Client: The target is the 14 kDa fatty acid-binding protein-like from Saccoglossus kowalevskii.

Target sequence: MSILQLMIGKWKHDRDSDDDDLIEVLMQGMGLPLAVARITACSSPVINISQNGDVYCIQFDIEKQSFVATFKIGQPFDEMTNPMGKKRKSLTYIDDEGRLVMKAVDPKDTFISIWNVQGDELTTTLVDDDEKAVRYYHRV

Starting nanobody, numbered sequentially: EVQLVESGGGQVETGGSLRLSCQASGSLSTLALVAWFRQRPGKEREFVATIPVPSGSLTYGSSVKGRFTISRDNAKSTVYLQMNSLKPEDTAVYYCYAIKGLADSWGQGTQVTVSS

Predicted starting complex, target first:
């Protein structure tokens, strides 16, 4: 079963590898506005991942806001809309370890997220320059 | 880092065909994907086609779908872009793009000019 099939479903944030300050910094690198980055770091967001044919949808729910990425593997897409922050053109691919990588096409944008599933645990590894942290989610 | 060398560009009349080549350093099997982008005069680089290794699904930009075909030859470490039914708006510098691990690489580009 591919990582993409294992990712399908609903996931609730459980814990992080690092404190809220580092998570907040990485969420800003992801392109979230400062206030949303703090809320995201301090809360337990829900991720809903679905598929229609070869199109994948990742919906990220925080408080009353939803952020949606809709993509095909290997095809650039607009990762998120941010009225006060950064627009990013991104793409997804499967790495040598069978994990989903989402990264910016612009070489000056160093933000990367790495998605993996082991059993009923989804991890999102956030990387930006020298900073790295892992967010853990459980299937609901 | 992967080195990418494009070739096969040139001038062709509307309706014509060209095949671009992108030779990668090392084996294609070490890459997560290879793609073609293009930059038309005065525009930003735009996606043309991709060949992702694990999923196998080829995808194309809407402006080239049905006219362009991406393919590969693993023995030659080469990815191709077959361009048919060329139009003047296909005039651009075409860039090869590849990902190995978490790093991406761009070729230097090859010019395609489609005359009326």

Consultant: All structures and binding effects here are computed predictions, not experimental measurements.

Client: What does D104Q do? The binder's Asp104, in CDR3, forms a salt bridge with the target's Lys103.

Consultant: Predicted binding is weaker. Gln104 only grazes the target from Lys103 to Pro107, so it probably gives up the charge pairing without a firm contact in return.

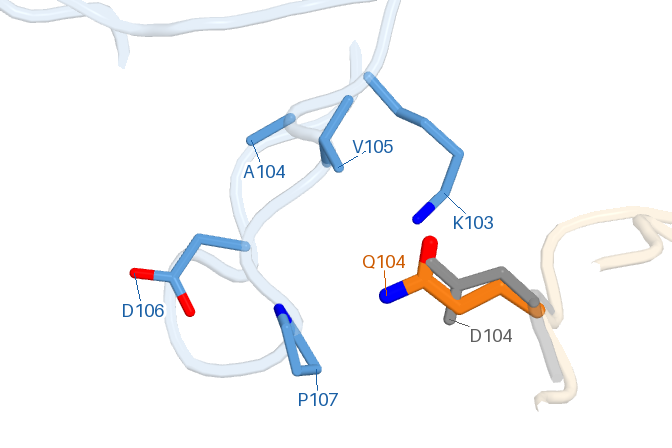
D104Q beside target Lys103 to Pro107, with the old side chain gray, the new one orange and target residues blue. Only one of the repeated predictions is pictured each time, with dashes for its possible hydrogen bonds; a bond that most other predictions lack is treated as absent in the text.

Client: And V53R? Val53, in the binder's CDR2, has no stable contact with the target.

Consultant: Predicted affinity is essentially unchanged, so the starting design remains the running best. Arg53 does form a salt bridge with the target's Asp96, but the cost of ordering and desolvating a long side chain may cancel the gain.

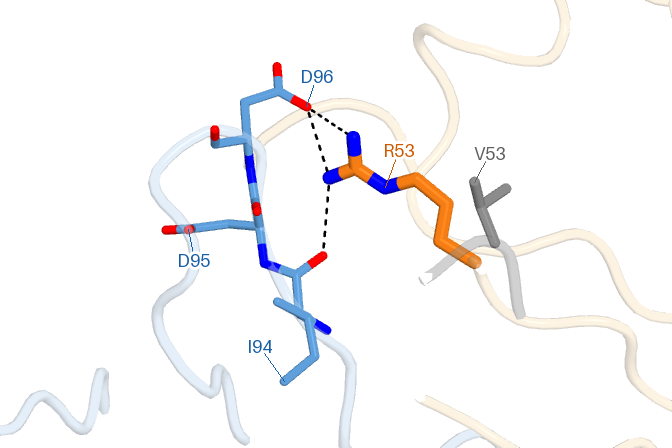
V53R with target Ile94, Asp95 and Asp96.

Client: The binder's Thr50, also in CDR2, rests against the target's Gly74 and hydrogen-bonds to its backbone. What about T50V?

Consultant: It is predicted to be damaging. Val50 hardly reaches Gly74, and the binder's Phe47 loses the target's Gln75. Valine has threonine's shape but a methyl in place of the hydroxyl, which suggests the hydrogen bond matters.

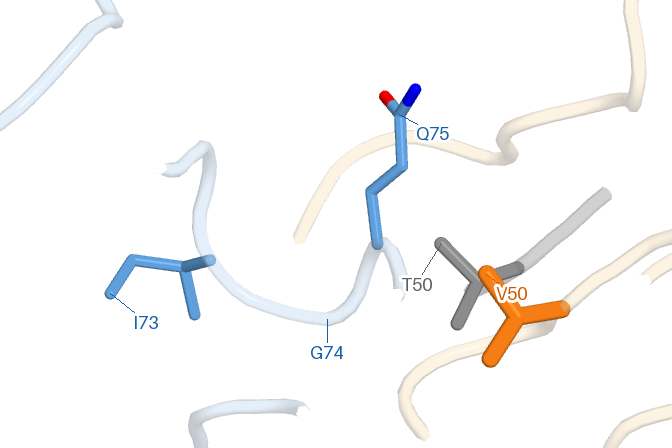
T50V with target Ile73, Gly74 and Gln75.

Client: Suppose T50I is paired with I99L. Thr50 holds Gly74, while the binder's Ile99, in CDR3, packs against target Leu91 and Tyr93.

Consultant: Predicted binding is far weaker, and the mutant has no reliable docked position. Losing the hydroxyl and reshaping residue 99 could each contribute, but their effects cannot be separated.

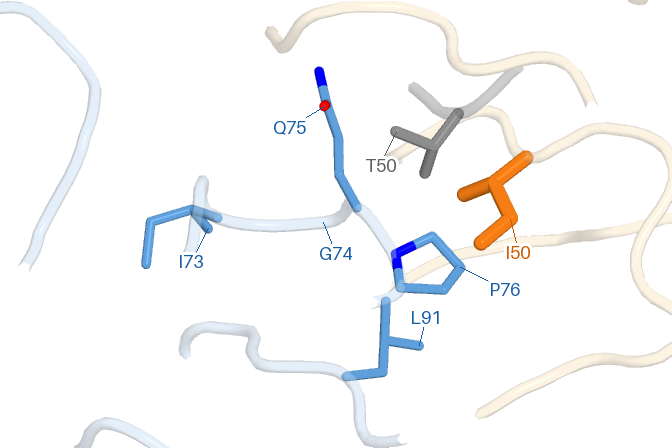
T50I with target Ile73 to Pro76 and Leu91.

Client: What if D104T replaces the aspartate that pairs with target Lys103?

Consultant: Predicted affinity rises, making this mutant the running best. Thr104 hydrogen-bonds to Lys103 and packs against target Pro107. The binder's Tyr97 also gains packing and a backbone hydrogen bond with target Val105. Unlike glutamine, the short threonine seems to keep a polar link while letting neighboring surfaces meet.

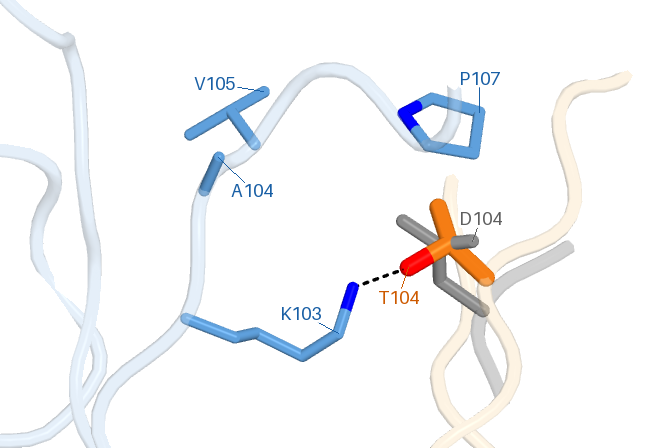
D104T with target Lys103, Ala104, Val105 and Pro107.

Client: That Tyr97, in CDR3, now touches target Leu91 and Val105 and bonds to the latter's backbone. How does Y97V fare?

Consultant: Predicted affinity falls sharply, and no convincing complex emerges. Valine is probably too short to span those two residues, and its side chain cannot hydrogen-bond.

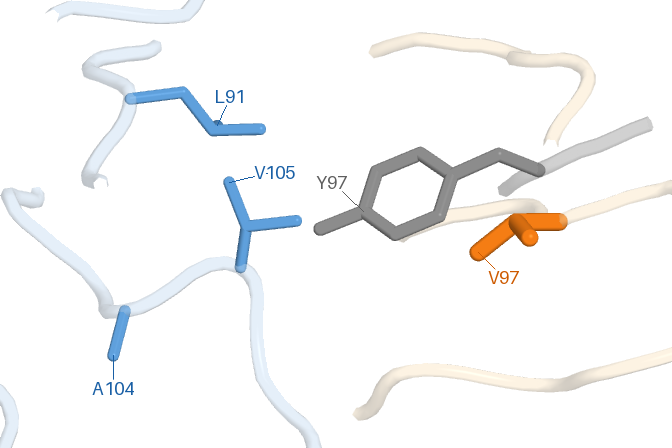
Y97V with target Leu91, Ala104 and Val105.

Client: What about L33A in CDR1? In the running best, Leu33 lies against the target's Tyr93.

Consultant: This substitution is predicted to be very damaging. The binding arrangement becomes uncertain, perhaps because alanine removes nonpolar bulk that covers Tyr93 or supports the binder's loops.

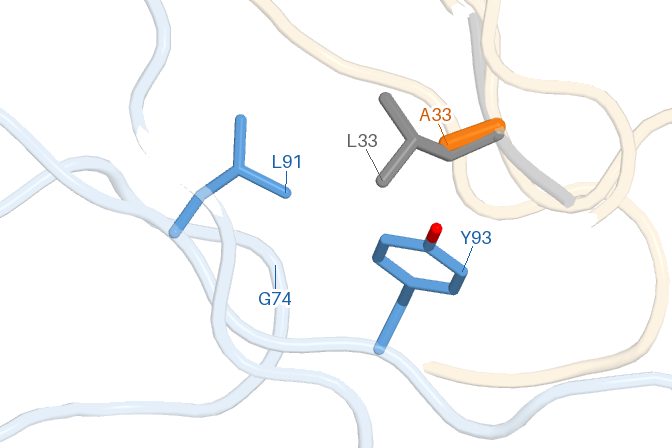
L33A with target Gly74, Leu91 and Tyr93.

Client: And I99Y, where the isoleucine contacts target Leu91 and Tyr93?

Consultant: Predicted binding is much weaker. With no trustworthy placement of the binder, I can only infer that a large ring fits poorly where the compact isoleucine sits.

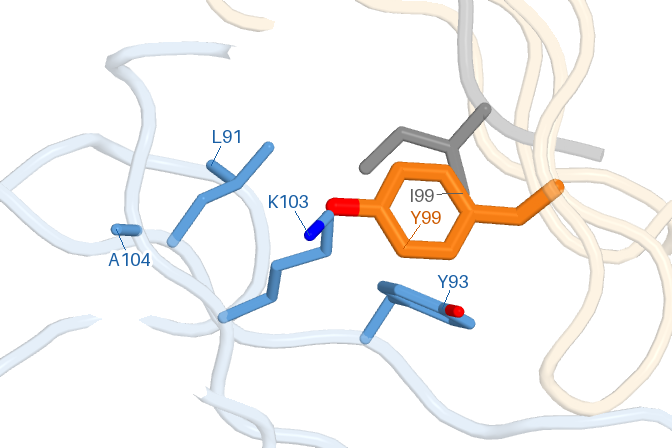
I99Y with target Leu91, Tyr93, Lys103 and Ala104.

Client: Consider Y97W together with I99T. Both original residues touch target Leu91, with Tyr97 also holding Val105 and Ile99 touching Tyr93.

Consultant: Predicted affinity falls steeply. Trp97 keeps only Leu91, and Thr99 only Tyr93. The binder's Thr104 trades its hydrogen bond to Lys103 for simple packing, while Phe37 and Phe47 lose target Pro76 and Gln75, respectively. New contacts from binder Leu33 and Thr50 apparently cannot compensate. Either substitution could be responsible.

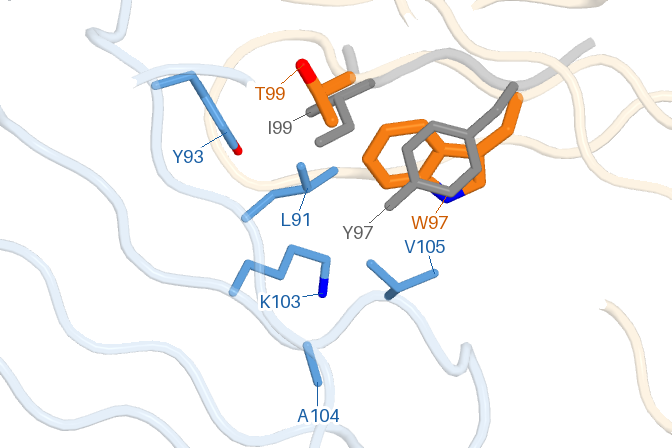
Y97W and I99T with target Leu91, Tyr93 and Lys103 to Val105.

Client: What happens with V53R plus L58T? Neither Val53 nor Leu58, both in CDR2, touches the target consistently.

Consultant: The pair is predicted to be advantageous and joins D104T in the running best. Arg53 pairs with target Asp96, while Thr58 makes no lasting contact. The binder's Thr59 gains a hydrogen bond to Gln75, and Thr50 recovers its bond to the Gly74 backbone, which was absent from the D104T mutant. The loop may be better seated. V53R alone made little difference earlier, but that was before D104T, so neither substitution can take sole credit.

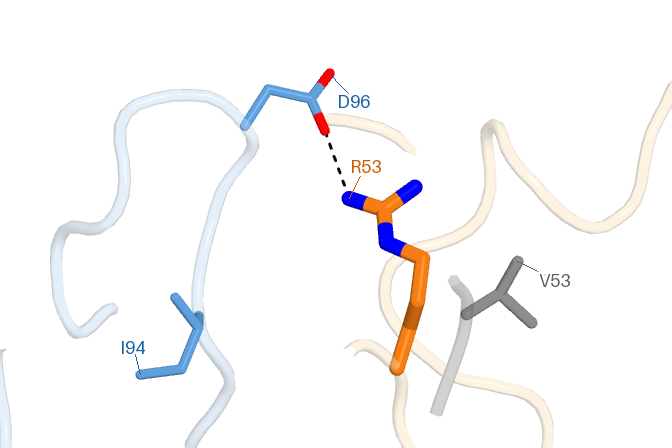
V53R with target Ile94 and Asp96.

Client: Y97F removes just the hydroxyl from the tyrosine that packs against target Leu91 and Val105 and bonds to the Val105 backbone. What follows?

Consultant: Predicted binding is far weaker. Phe97 retains Leu91 but loses Val105 entirely. The binder's Thr104 also lets go of Lys103 and Pro107, and Leu102 of Val101. The hydroxyl therefore seems to help anchor much of CDR3.

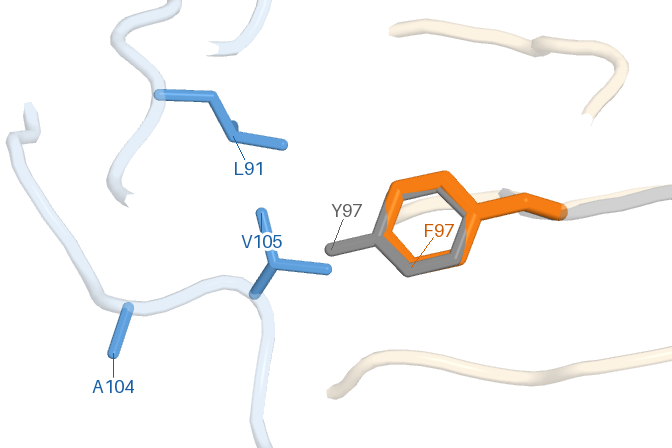
Y97F with target Leu91, Ala104 and Val105.

Client: And Y97N, putting a small polar residue in place of that ring against Leu91 and Val105?

Consultant: The substitution is predicted to be severely damaging. Asn97 makes no persistent target contact. The binder's Leu102 gains a backbone hydrogen bond to Lys103, but Thr50 loses its bond to Gly74 and Thr104 leaves Pro107. Position 97 appears to need both the ring's reach and the hydroxyl at its tip.

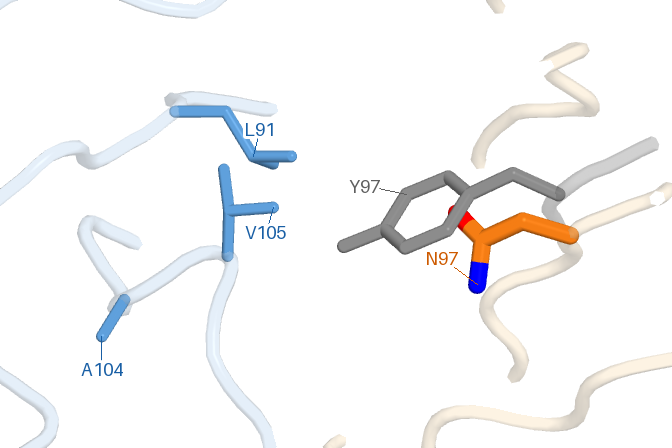
Y97N with target Leu91, Ala104 and Val105.

Client: How about I99R, replacing the isoleucine on target Leu91 and Tyr93?

Consultant: Predicted affinity drops a long way, with no dependable binding geometry. A long, charged side chain is probably ill suited to this nonpolar patch, especially near the target's positive Lys103.

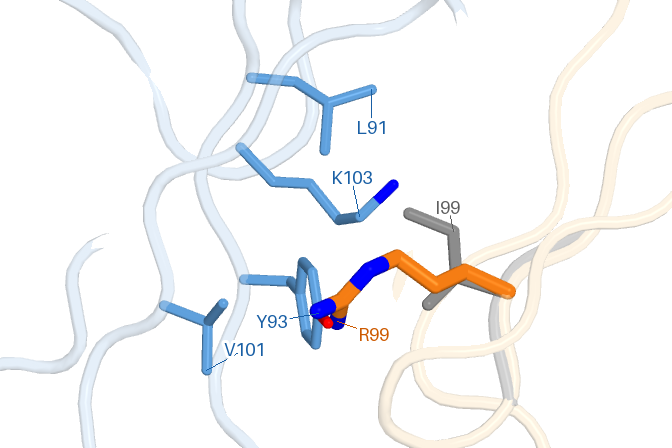
I99R laid onto the earlier design's pose, with target Leu91, Tyr93, Val101 and Lys103.

Client: Take P52Y with T104D. The binder's Pro52, in CDR2, touches target Gly74, and Thr104 bonds to Lys103 and packs against Pro107.

Consultant: Together they make predicted binding much weaker. Tyr52 reaches target Ile73, Tyr93 and Ile94, Asp104 restores the Lys103 salt bridge, and binder Leu102 picks up Ile114. However, Leu33 loses Tyr93, and the hydrogen bonds from binder Thr59 and Tyr97 disappear. Undoing D104T plausibly costs something, and the bulky ring may displace Leu33, but their shares are unknown.

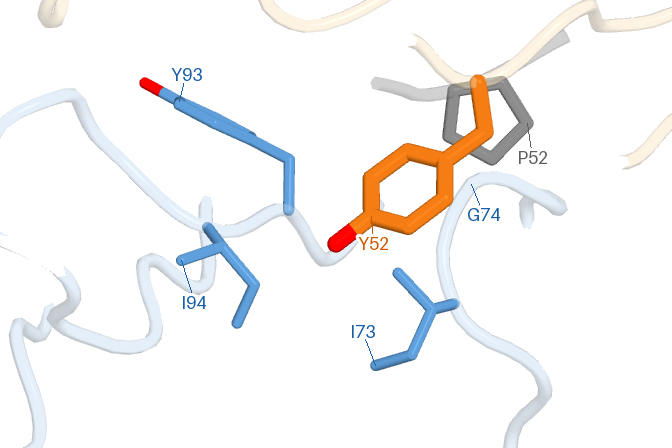
P52Y with target Ile73, Gly74, Tyr93 and Ile94.

Client: What does P52L do to the same proline, which rests on target Gly74?

Consultant: Predicted binding is stronger, and this mutant becomes the running best. Leu52 packs against target Ile73. A medium-sized aliphatic side chain likely finds more nonpolar surface there without disturbing its neighbors.

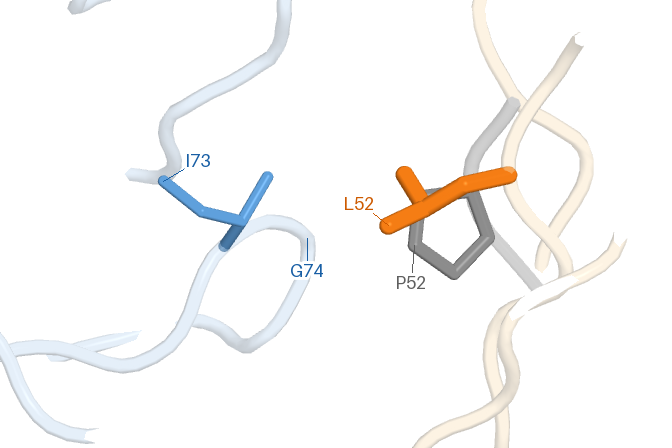
P52L with target Ile73 and Gly74.

Client: Which design is best overall?

Consultant: The one carrying P52L, V53R, L58T and D104T. Its predicted binding is far stronger than the starting design's, and its interface is modelled with confidence.

Final sequence: EVQLVESGGGQVETGGSLRLSCQASGSLSTLALVAWFRQRPGKEREFVATILRPSGSTTYGSSVKGRFTISRDNAKSTVYLQMNSLKPEDTAVYYCYAIKGLATSWGQGTQVTVSS

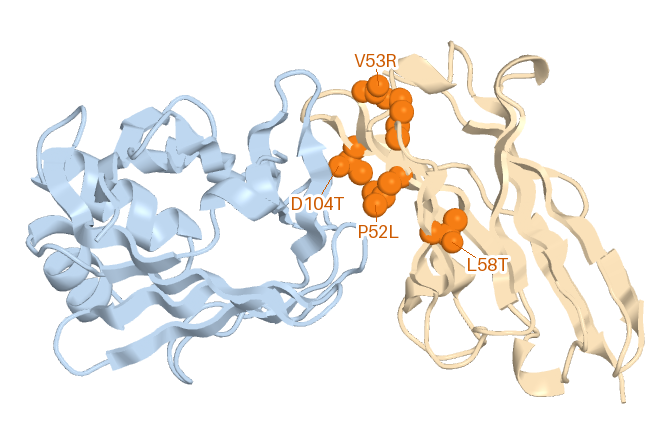
The whole final complex, with the target pale blue, the binder pale orange and side chains that differ from the start as orange spheres.

Client: What does this target want from a binder?

Consultant: The predictions favor close nonpolar cover of the target's Leu91 and Tyr93, supplied by binder Leu33, Ile99 and Tyr97, whose ring and hydroxyl also secure Val105. Position 104 does best with a small polar threonine beside target Lys103 and Pro107. Along the target's Ile73 to Gln75 loop, the predictions favor leucine at binder position 52 and hydrogen-bonding threonines at 50 and 59. Arg53 pairs with target Asp96, though its predicted benefit appears only alongside Thr58 in a design already carrying Thr104.

Other binder contacts remain untested: Phe37, Phe47 and Trp106 cover target Gln75, Pro76 and Val105, Ala32 and Gly101 meet Tyr93, and Leu102 lies on Val101 and Ile112.

The predictions argue against replacing Tyr97, shrinking Leu33, removing the Thr50 hydroxyl, or putting a large ring or positive charge at position 99. They also suggest that an added salt bridge is not enough by itself, and that new contacts are worth little if they loosen these anchors.